Student: The target is a DUF4160 domain-containing protein from an Alphaproteobacteria bacterium: MRTKNATGPADHRVSRGPGRAGLGAEGQAGFEMANLRPERTGLPFVVFISQKGGARHDVRVKVARAPKVRPAEMVTVALRPSVRVVRGRLDPRDLDLLRHWLEINEQVIVDYWNGDIEYTEDALSALRQIEH

The starting binder is an antibody Fv: VH: QVQLQESGPGLVKPSETLSLTCSVSGASISDGYWIWIRQPAGKGLEWIGRFFSSGVTKYNPSLRSRVTMSVDTSKNQFSLKLTSVTAADTAVYYCARSNRSYYSGFAAYYWGQGTLVTVSS VL: DIQMTQSPATLSASVGDRVSITCRASQSVYSNVAWYQQKPGKAPKLLIYKGSNLESGVPSRFSGSGSGSEFTLTISSLQPDDFAIYYCQQTDQPPYTFGQGTKVEIK

Co-folded model of the target and the binder:
Amino acid sequence: MRTKNATGPADHRVSRGPGRAGLGAEGQAGFEMANLRPERTGLPFVVFISQKGGARHDVRVKVARAPKVRPAEMVTVALRPSVRVVRGRLDPRDLDLLRHWLEINEQVIVDYWNGDIEYTEDALSALRQIEH
Amino acid sequence: QVQLQESGPGLVKPSETLSLTCSVSGASISDGYWIWIRQPAGKGLEWIGRFFSSGVTKYNPSLRSRVTMSVDTSKNQFSLKLTSVTAADTAVYYCARSNRSYYSGFAAYYWGQGTLVTVSS
Amino acid sequence: DIQMTQSPATLSASVGDRVSITCRASQSVYSNVAWYQQKPGKAPKLLIYKGSNLESGVPSRFSGSGSGSEFTLTISSLQPDDFAIYYCQQTDQPPYTFGQGTKVEIK
């Protein structure tokens, strides 16, 4: 079992959508994101992956310098048709590192997004690190 | 290098169960996306299903009620069972694997040689 | 299920010709299309993945283009080794359906 991914109380809220998303505070719209600390990815920042939930867009991930940030401070990155920033900003070096990590893990991230890997722990254990 | 080879009976009677095994060398069955595809004579390719150790096995909805895939990690093999076969199930059956290292997505990169299964009384 | 429709079904061409095969998806698959070549009695061989990426060891005369719901495989100068059946496949979501195939044959 992985160690805990946060030091404080879990702050994410989840919708009661079609499945197995965790339960947040009563009925608020939202979705659960799993955070991936640098130790798990080999990246110099935190990556957040999620299931699709109610999203109308294709798979996206988010990036931040710390596990707890305001949503406006996260960088949103699409995987398909190519890895690209859709909200926020990353310098070119950070984007190149992220692109490599997303490309070697695309299958797992997409399966998690689509619910084909149901449990977060299974997705996390299947993700590969990049090498420095 | 990854190699895959199908094995199983070439002739199956109608209403019986088709059983095939794919033997894998050069990679662990615990890593990767493992696939069955079939091709009736003179026809196109039909995706049957895929297995990933940490995920839900996915089947083609057209076959889902009759198909089961399974894995034997100790033998580094994965298998296909298709129940209640008819002549329409006569085809060459391929096992395959995606290539996680080349960003190929879910495309089948490694293929077995294929094995013909004929359903006939 | 996403349907993949290839055209033409058969393509007659001479060595040296530039040929194109199209594949249309019944809904957007973004760039998640693969192309395969199959010769008689053999398993398919992956040529192109994710719409336009050439697989290692595939000659540079093969190229893929398109996005969304329309994709094209092009052979810039047809060689004798290229007479075969070609398949597209959407790799966006299960079932990962194939097109019905295009036979490229000598004129």

Where do they meet?

Tutor: The site includes a helical stretch of the target from Glu103 to Asn114, flanked by Asp116, Ala126 and Arg128 near VH and by the loop residues Asp58, Arg80 and Pro81 near VL. Numbering is sequential along each chain, and binder residues carry a VH or VL label. Every structure and effect described comes from computational prediction, not measurement.

Student: What does VH Phe52Leu/VL Asp92Tyr do?

Tutor: VH Phe52, in CDR-H2, rests against target Val108, Ile117 and Ala126. VL Asp92, in CDR-L3, forms a salt bridge with target Arg80 but lies near the like-charged Asp58. The variant ranks worse, with no reliable pose. Shrinking a hydrophobic contact and losing the bridge may outweigh any relief from repulsion, so the start remains the working design.

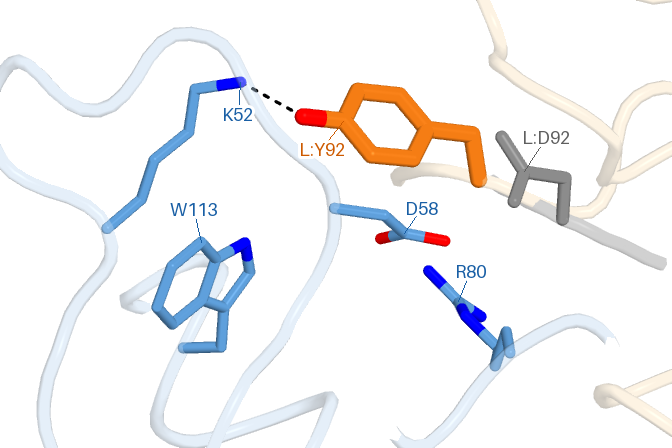
VL Asp92Tyr is shown near target Asp58 and Arg80, with the old side chain gray, the new one orange and target residues blue. Throughout, dashed lines are the polar contacts of just the one model drawn; the text counts only contacts that most of the models share.

Student: And VH Lys58Ile/VL Tyr30Glu?

Tutor: VH Lys58, in CDR-H2, pairs its charge with target Asp116, while VL Tyr30, in CDR-L1, lies against target Asp58. This variant comes out far behind in the prediction, and its placement is uncertain. Isoleucine cannot make the salt bridge, and glutamate probably repels Asp58. Either could be responsible.

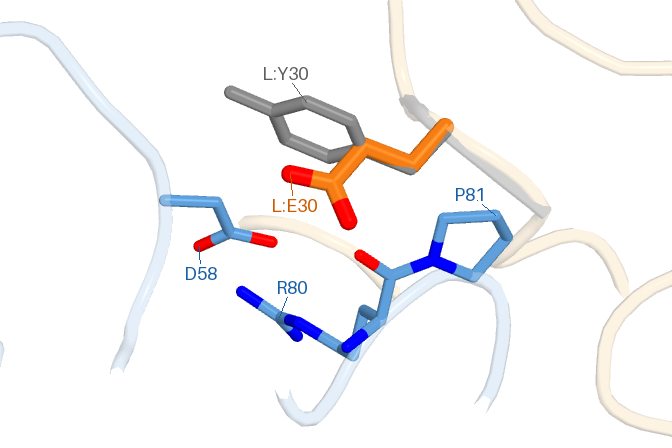
VL Tyr30Glu is shown with target Asp58, Arg80 and Pro81.

Student: What about VH Ser101Ala/VL Tyr30Arg?

Tutor: VH Ser101, in CDR-H3, only grazes target Arg128, and VL Tyr30 has its contact with Asp58. The pair ranks worse and gives no dependable pose. Arginine might seem a natural partner for aspartate, but the flat tyrosine ring may matter more than charge. The alanine could also contribute.

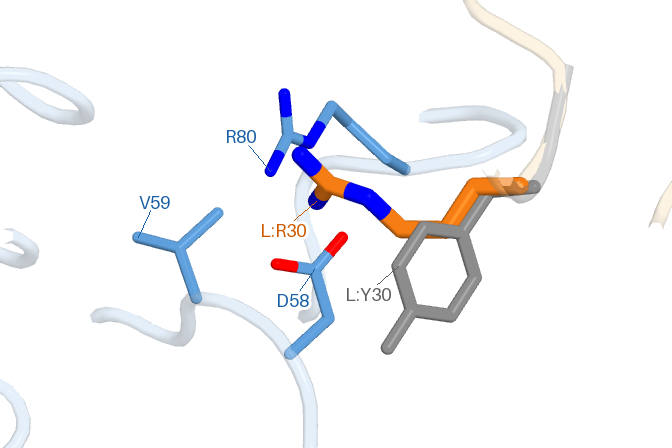
VL Tyr30Arg appears beside target Asp58, Val59 and Arg80.

Student: How does VH Ser54Pro/VL Gln93Lys fare?

Tutor: VH Ser54, in CDR-H2, sits against target Asp122; VL Gln93, in CDR-L3, has no consistent partner. The variant is expected to enhance affinity and becomes the working design.

The proline makes no lasting contact and the lysine just brushes target Asn114, but the pose shifts. VL Asn32 gains a hydrogen bond to target Asp58, and VL Lys50 settles against Arg80 and Pro81. Meanwhile, target Asp116 loses its salt bridge with VH Arg50 and its packing with VH Val56, and VH Arg100 loses its bond to the Ala126 backbone. The benefit seems indirect, perhaps because proline restricts the loop and VL seats better.

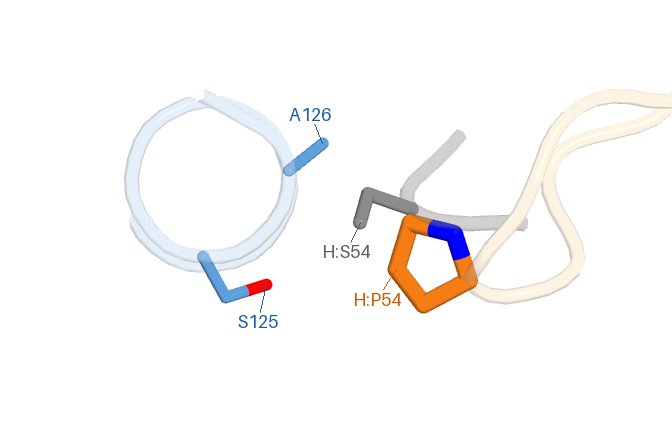
VH Ser54Pro is drawn with target Ser125 and Ala126.

Student: From there, what happens with VL Tyr30Glu/Asn32Tyr?

Tutor: VL Tyr30 now lies against target His57 and Asp58, hydrogen-bonding to Lys52 and the Arg56 backbone. Its CDR-L1 neighbor VL Asn32 bonds to target Asp58 and Arg80. The variant ranks far worse and cannot be placed reliably. An added acid and a bulky ring probably disrupt this closely fitted polar network.

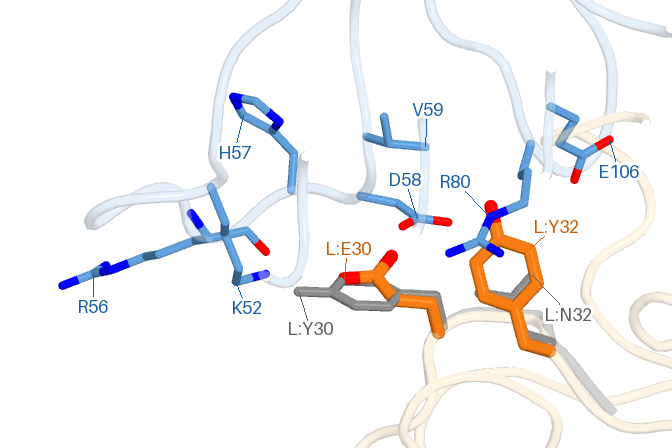
VL Tyr30Glu/Asn32Tyr is shown among target Lys52, Arg56, His57, Asp58 and Arg80.

Student: And VH Lys58Ile/VL Asn32Tyr?

Tutor: The lysine still pairs with target Asp116, and the asparagine links Asp58 and Arg80. Replacing both is expected to reduce affinity sharply. No clear pose emerges, but a plausible cost is the loss of polar contacts on both flanks of the site.

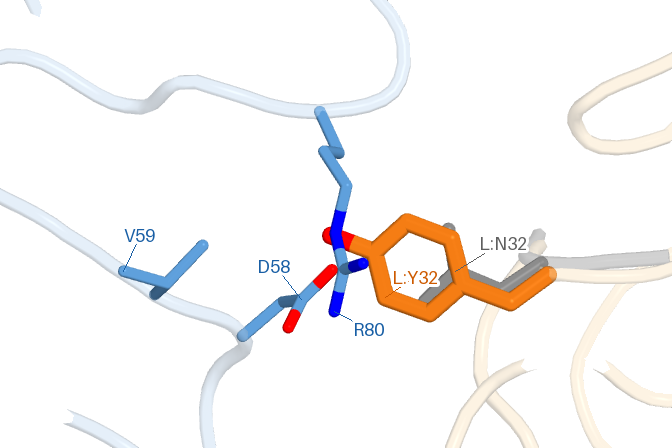
VL Asn32Tyr appears with target Asp58, Val59 and Arg80.

Student: What about VH Pro54Leu/VL Asn53Asp?

Tutor: VH Pro54 has no stable contact, and VL Asn53, in CDR-L2, only skims target Pro81. The variant falls far behind in the prediction, without a trustworthy pose. Such light contacts do not explain this; loop shape or the added negative charge may matter.

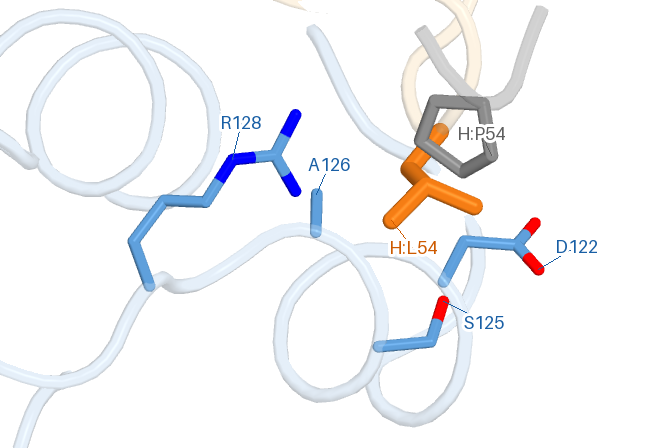
VH Pro54Leu is drawn near target Asp122, Ser125, Ala126 and Arg128.

Student: How about VH Ser30Leu/VH Lys58Arg/VL Asp92Glu?

Tutor: VH Ser30, in CDR-H1, bonds through its backbone to target Arg128. VH Lys58 pairs with Asp116, and VL Asp92 pairs with Arg80 while its backbone bonds to Asn114. This ranks far worse, leaving the pose unresolved. Arginine and glutamate preserve charge but alter reach and shape, which may spoil the fit. The leucine could equally be at fault.

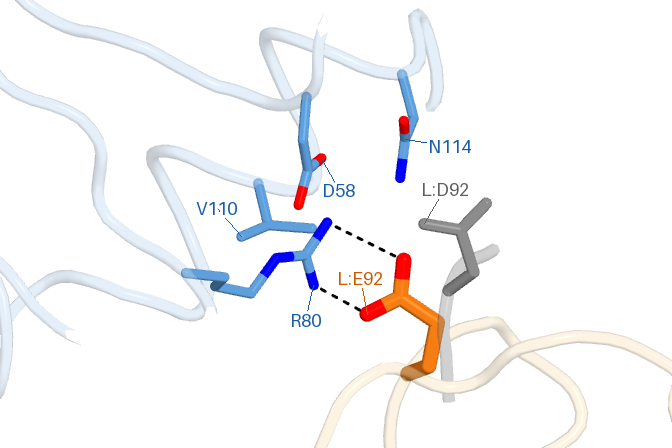
VL Asp92Glu is shown with target Asp58, Arg80, Val110 and Asn114.

Student: What does VH Ser53Arg/Gly105Tyr/Phe106Leu do?

Tutor: VH Ser53 lightly touches target Ala126. In CDR-H3, the VH Gly105 backbone bonds to target Gln107, and VH Phe106 covers Gln107 and Val110. Predicted affinity is greatly reduced, and no pose is convincing. Glycine probably lets the loop approach the helix closely, so tyrosine may crowd it, while leucine offers less surface than phenylalanine.

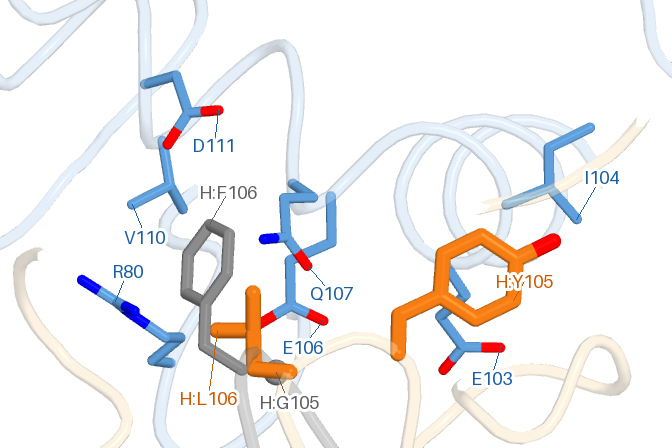
VH Gly105Tyr/Phe106Leu appears beside target Glu103, Glu106, Gln107 and Val110.

Student: And VH Ser30Asn/Lys58His/Arg100His?

Tutor: VH Ser30 has its backbone bond to target Arg128 and VH Lys58 its bridge to Asp116. VH Arg100, in CDR-H3, only grazes target Glu103 and Ile104. The variant comes out far ahead in the prediction and becomes the working design.

VH His58 rests on Asp116 without the salt bridge, while VH Asn30 and VH His100 have no regular partners. Elsewhere, VH Arg50 and the VH Ser98 backbone gain bonds to target Gln107, VL Ser31 meets Pro81, and VL Asp92 loses its bond to Asn114. Shorter, less charged side chains may let VH settle around Gln107, though no single substitution can take the credit.

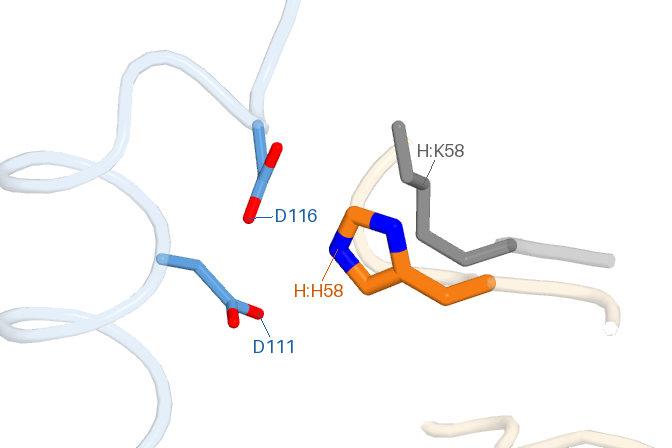
VH Lys58His is drawn with target Asp111 and Asp116.

Student: What happens with VH Phe52Leu/VH His100Ile/VL Tyr30Glu?

Tutor: VH Phe52 now leans on target Ala126, VH His100 has no firm contact, and VL Tyr30 engages target Lys52 and Arg56 through Asp58. The variant ranks far worse, with its position uncertain. Losing both aromatic rings is a likely cause, especially the well-connected tyrosine.

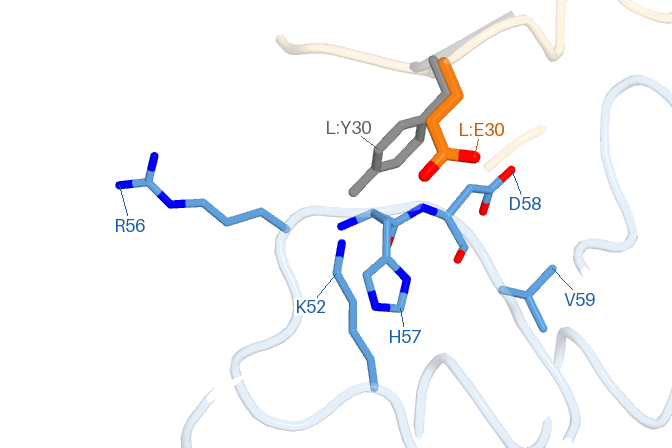
VL Tyr30Glu is shown near target Lys52, Arg56, His57 and Asp58.

Student: How does VH Tyr102Phe/VL Pro94Ala do?

Tutor: Both positions are peripheral: VH Tyr102, in CDR-H3, brushes target Glu103, and VL Pro94, in CDR-L3, brushes Asp116. The pair ranks better and is carried into the working design.

The new residues touch the same partners just as lightly. However, VH His58 now also meets target Asp111 and bonds to the Asp116 backbone, and VL Asp92 regains its backbone bond to Asn114, while VL Ser31 leaves Pro81. Removing the proline or the hydroxyl may allow neighboring loops to adjust.

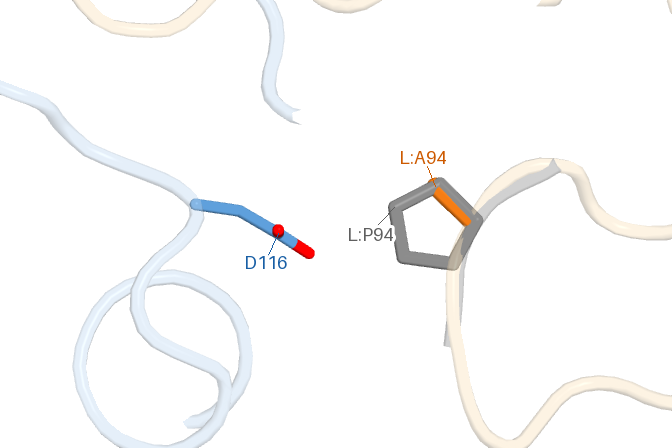
VL Pro94Ala appears next to target Asp116.

Student: What about VH Tyr33Trp/VH Phe52Asp/VL Tyr96Gln?

Tutor: VH Tyr33, in CDR-H1, lies on target Gln107 and Val108, and VH Phe52 on Ala126 and Arg128. VL Tyr96, in CDR-L3, just reaches Asp111. The variant comes out far behind in the prediction.

It adopts a different pose, with the tryptophan against target Arg89, Leu90 and Asp91, the aspartate's backbone bonded to Arg89, and the glutamine without a consistent partner. Reshaping this aromatic surface probably spoils its match to the original site, and the new contacts do not compensate.

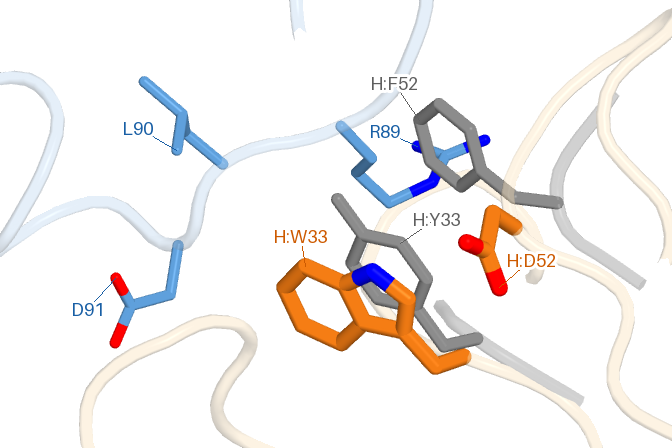
VH Tyr33Trp/Phe52Asp is drawn with target Arg89, Leu90 and Asp91.

Student: And VH His58Ile/VL Tyr30Glu?

Tutor: VH His58 touches target Asp111 and Asp116, bonding to the latter's backbone. VL Tyr30 lies along target Arg56 through Asp58, bonding to Lys52 and the Arg56 and His57 backbones. Affinity is expected to drop steeply, and the pose is unclear. Both rings combine packing with hydrogen bonding, which the replacements probably cannot reproduce.

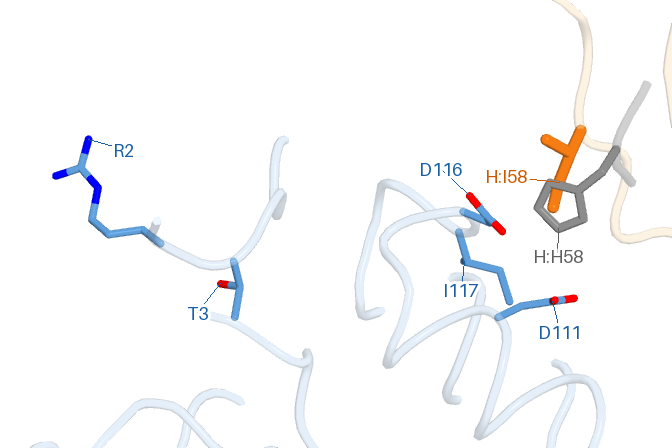
VH His58Ile is shown with target Asp111, Asp116 and Ile117.

Student: What does VL Asn32Tyr/Asp92Tyr do?

Tutor: Both original residues hold target Arg80. VL Asn32 also bonds to Asp58, and the VL Asp92 backbone to Asn114. The variant ranks far worse and has no credible pose. The tyrosines may crowd Arg80 while depriving it of a charged partner.

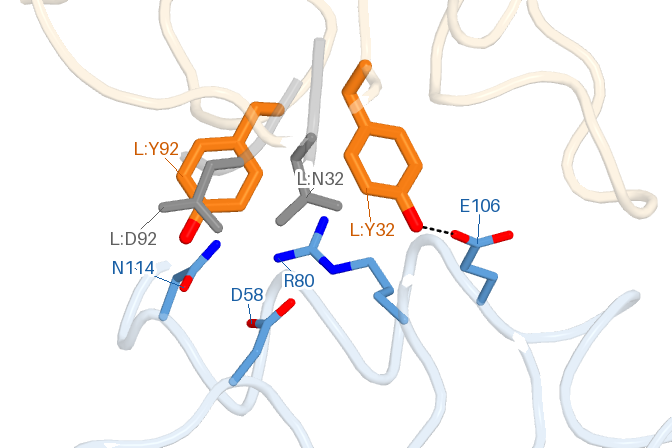
VL Asn32Tyr/Asp92Tyr appears among target Asp58, Arg80, Glu106 and Asn114.

Student: How about VH Tyr33His/VL Tyr30Glu/VL Asn32Tyr?

Tutor: VH Tyr33 covers target Gln107 and Val108, while the VL pair engages Lys52, Arg56 through Asp58, and Arg80. This lands far behind in the prediction, with no settled placement. The VL substitutions already fare badly together, so the result says little about the histidine.

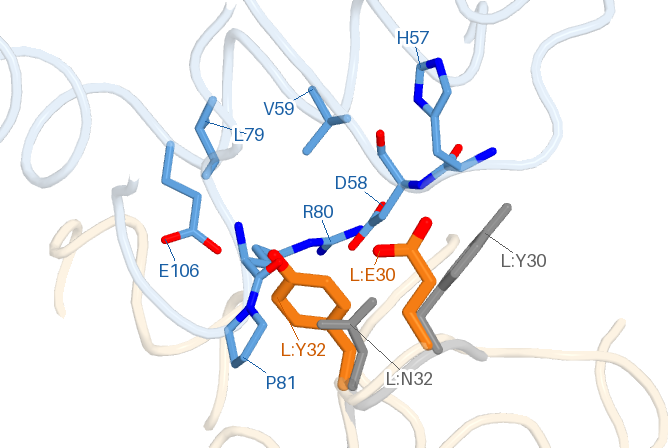
VL Tyr30Glu/Asn32Tyr is drawn near target His57, Asp58, Arg80 and Pro81.

Student: And VH Phe102Arg/VH Tyr109Asp/VL Asn32Tyr?

Tutor: In CDR-H3, VH Phe102 skims target Glu103 and VH Tyr109 has no persistent contact. VL Asn32 links target Asp58 and Arg80. The variant ranks far worse, so the working design stays.

The pose shifts, and neither new VH residue holds the target. VL Tyr32 rests on Arg80 and bonds to Glu106, but lacks the asparagine's hydrogen bonds. VH Tyr33 trades packing on Val108 for a bond to the Gln107 backbone, VH Phe52 meets Val108, and VH Tyr103 meets Glu106. VH Arg50 loses its bond to Gln107, and VH His58 leaves Asp111. The lost polar network probably matters more than the gains, though the new charges may also disturb CDR-H3.

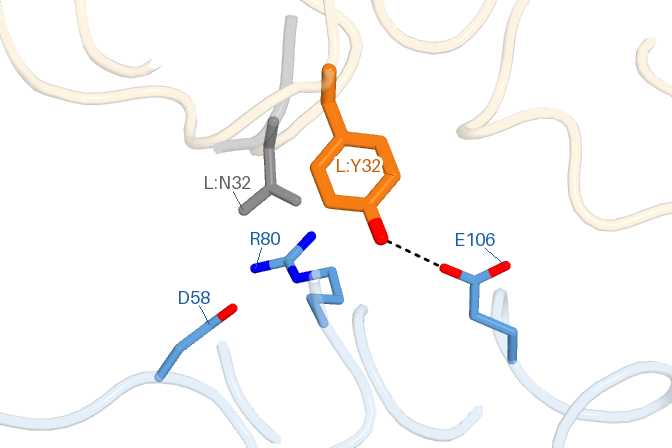
VL Asn32Tyr is shown beside target Asp58, Arg80 and Glu106.

Student: Which design is best overall?

Tutor: The one carrying VH Ser30Asn/Ser54Pro/Lys58His/Arg100His/Tyr102Phe and VL Gln93Lys/Pro94Ala. It ranks far better than the start, and its interface is predicted with confidence.

Its sequence is: VH: QVQLQESGPGLVKPSETLSLTCSVSGASINDGYWIWIRQPAGKGLEWIGRFFSPGVTHYNPSLRSRVTMSVDTSKNQFSLKLTSVTAADTAVYYCARSNHSFYSGFAAYYWGQGTLVTVSS VL: DIQMTQSPATLSASVGDRVSITCRASQSVYSNVAWYQQKPGKAPKLLIYKGSNLESGVPSRFSGSGSGSEFTLTISSLQPDDFAIYYCQQTDKAPYTFGQGTKVEIK

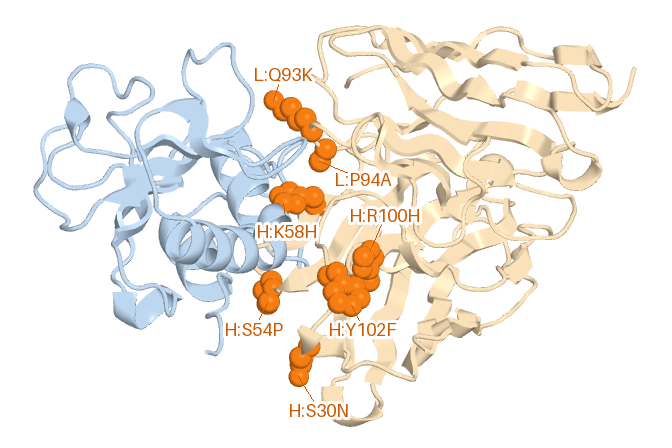
The final complex is shown with the target pale blue, the binder pale orange and side chains that differ from the start as orange spheres.

Student: So what does this target want from a binder?

Tutor: The predictions favor surrounding target Gln107 with aromatic rings at VH Tyr33 and VH Phe106, and with hydrogen bonds from VH Arg50, VH Ser98 and the VH Gly105 backbone. Nearby, they favor the VH Phe52 ring against Ala126 and Arg128, and a polar ring, VH His58, against Asp111 and Asp116. Positive charges at VH Arg50 and VL Lys50 meet target Asp111 and Glu106, respectively.

On the other flank, they favor VL Tyr30 along target Arg56 through Asp58, a small amide at VL Asn32 linking Asp58 and Arg80, and a short acid at VL Asp92 facing Arg80.

They disfavor variants with charge at VL position 30, tyrosine at VL 32 or 92, isoleucine at VH 58, or replacements of the central aromatic rings, although no substitution appears alone. The favored changes lie mostly at the rim, where they seem to help the existing core fit more closely.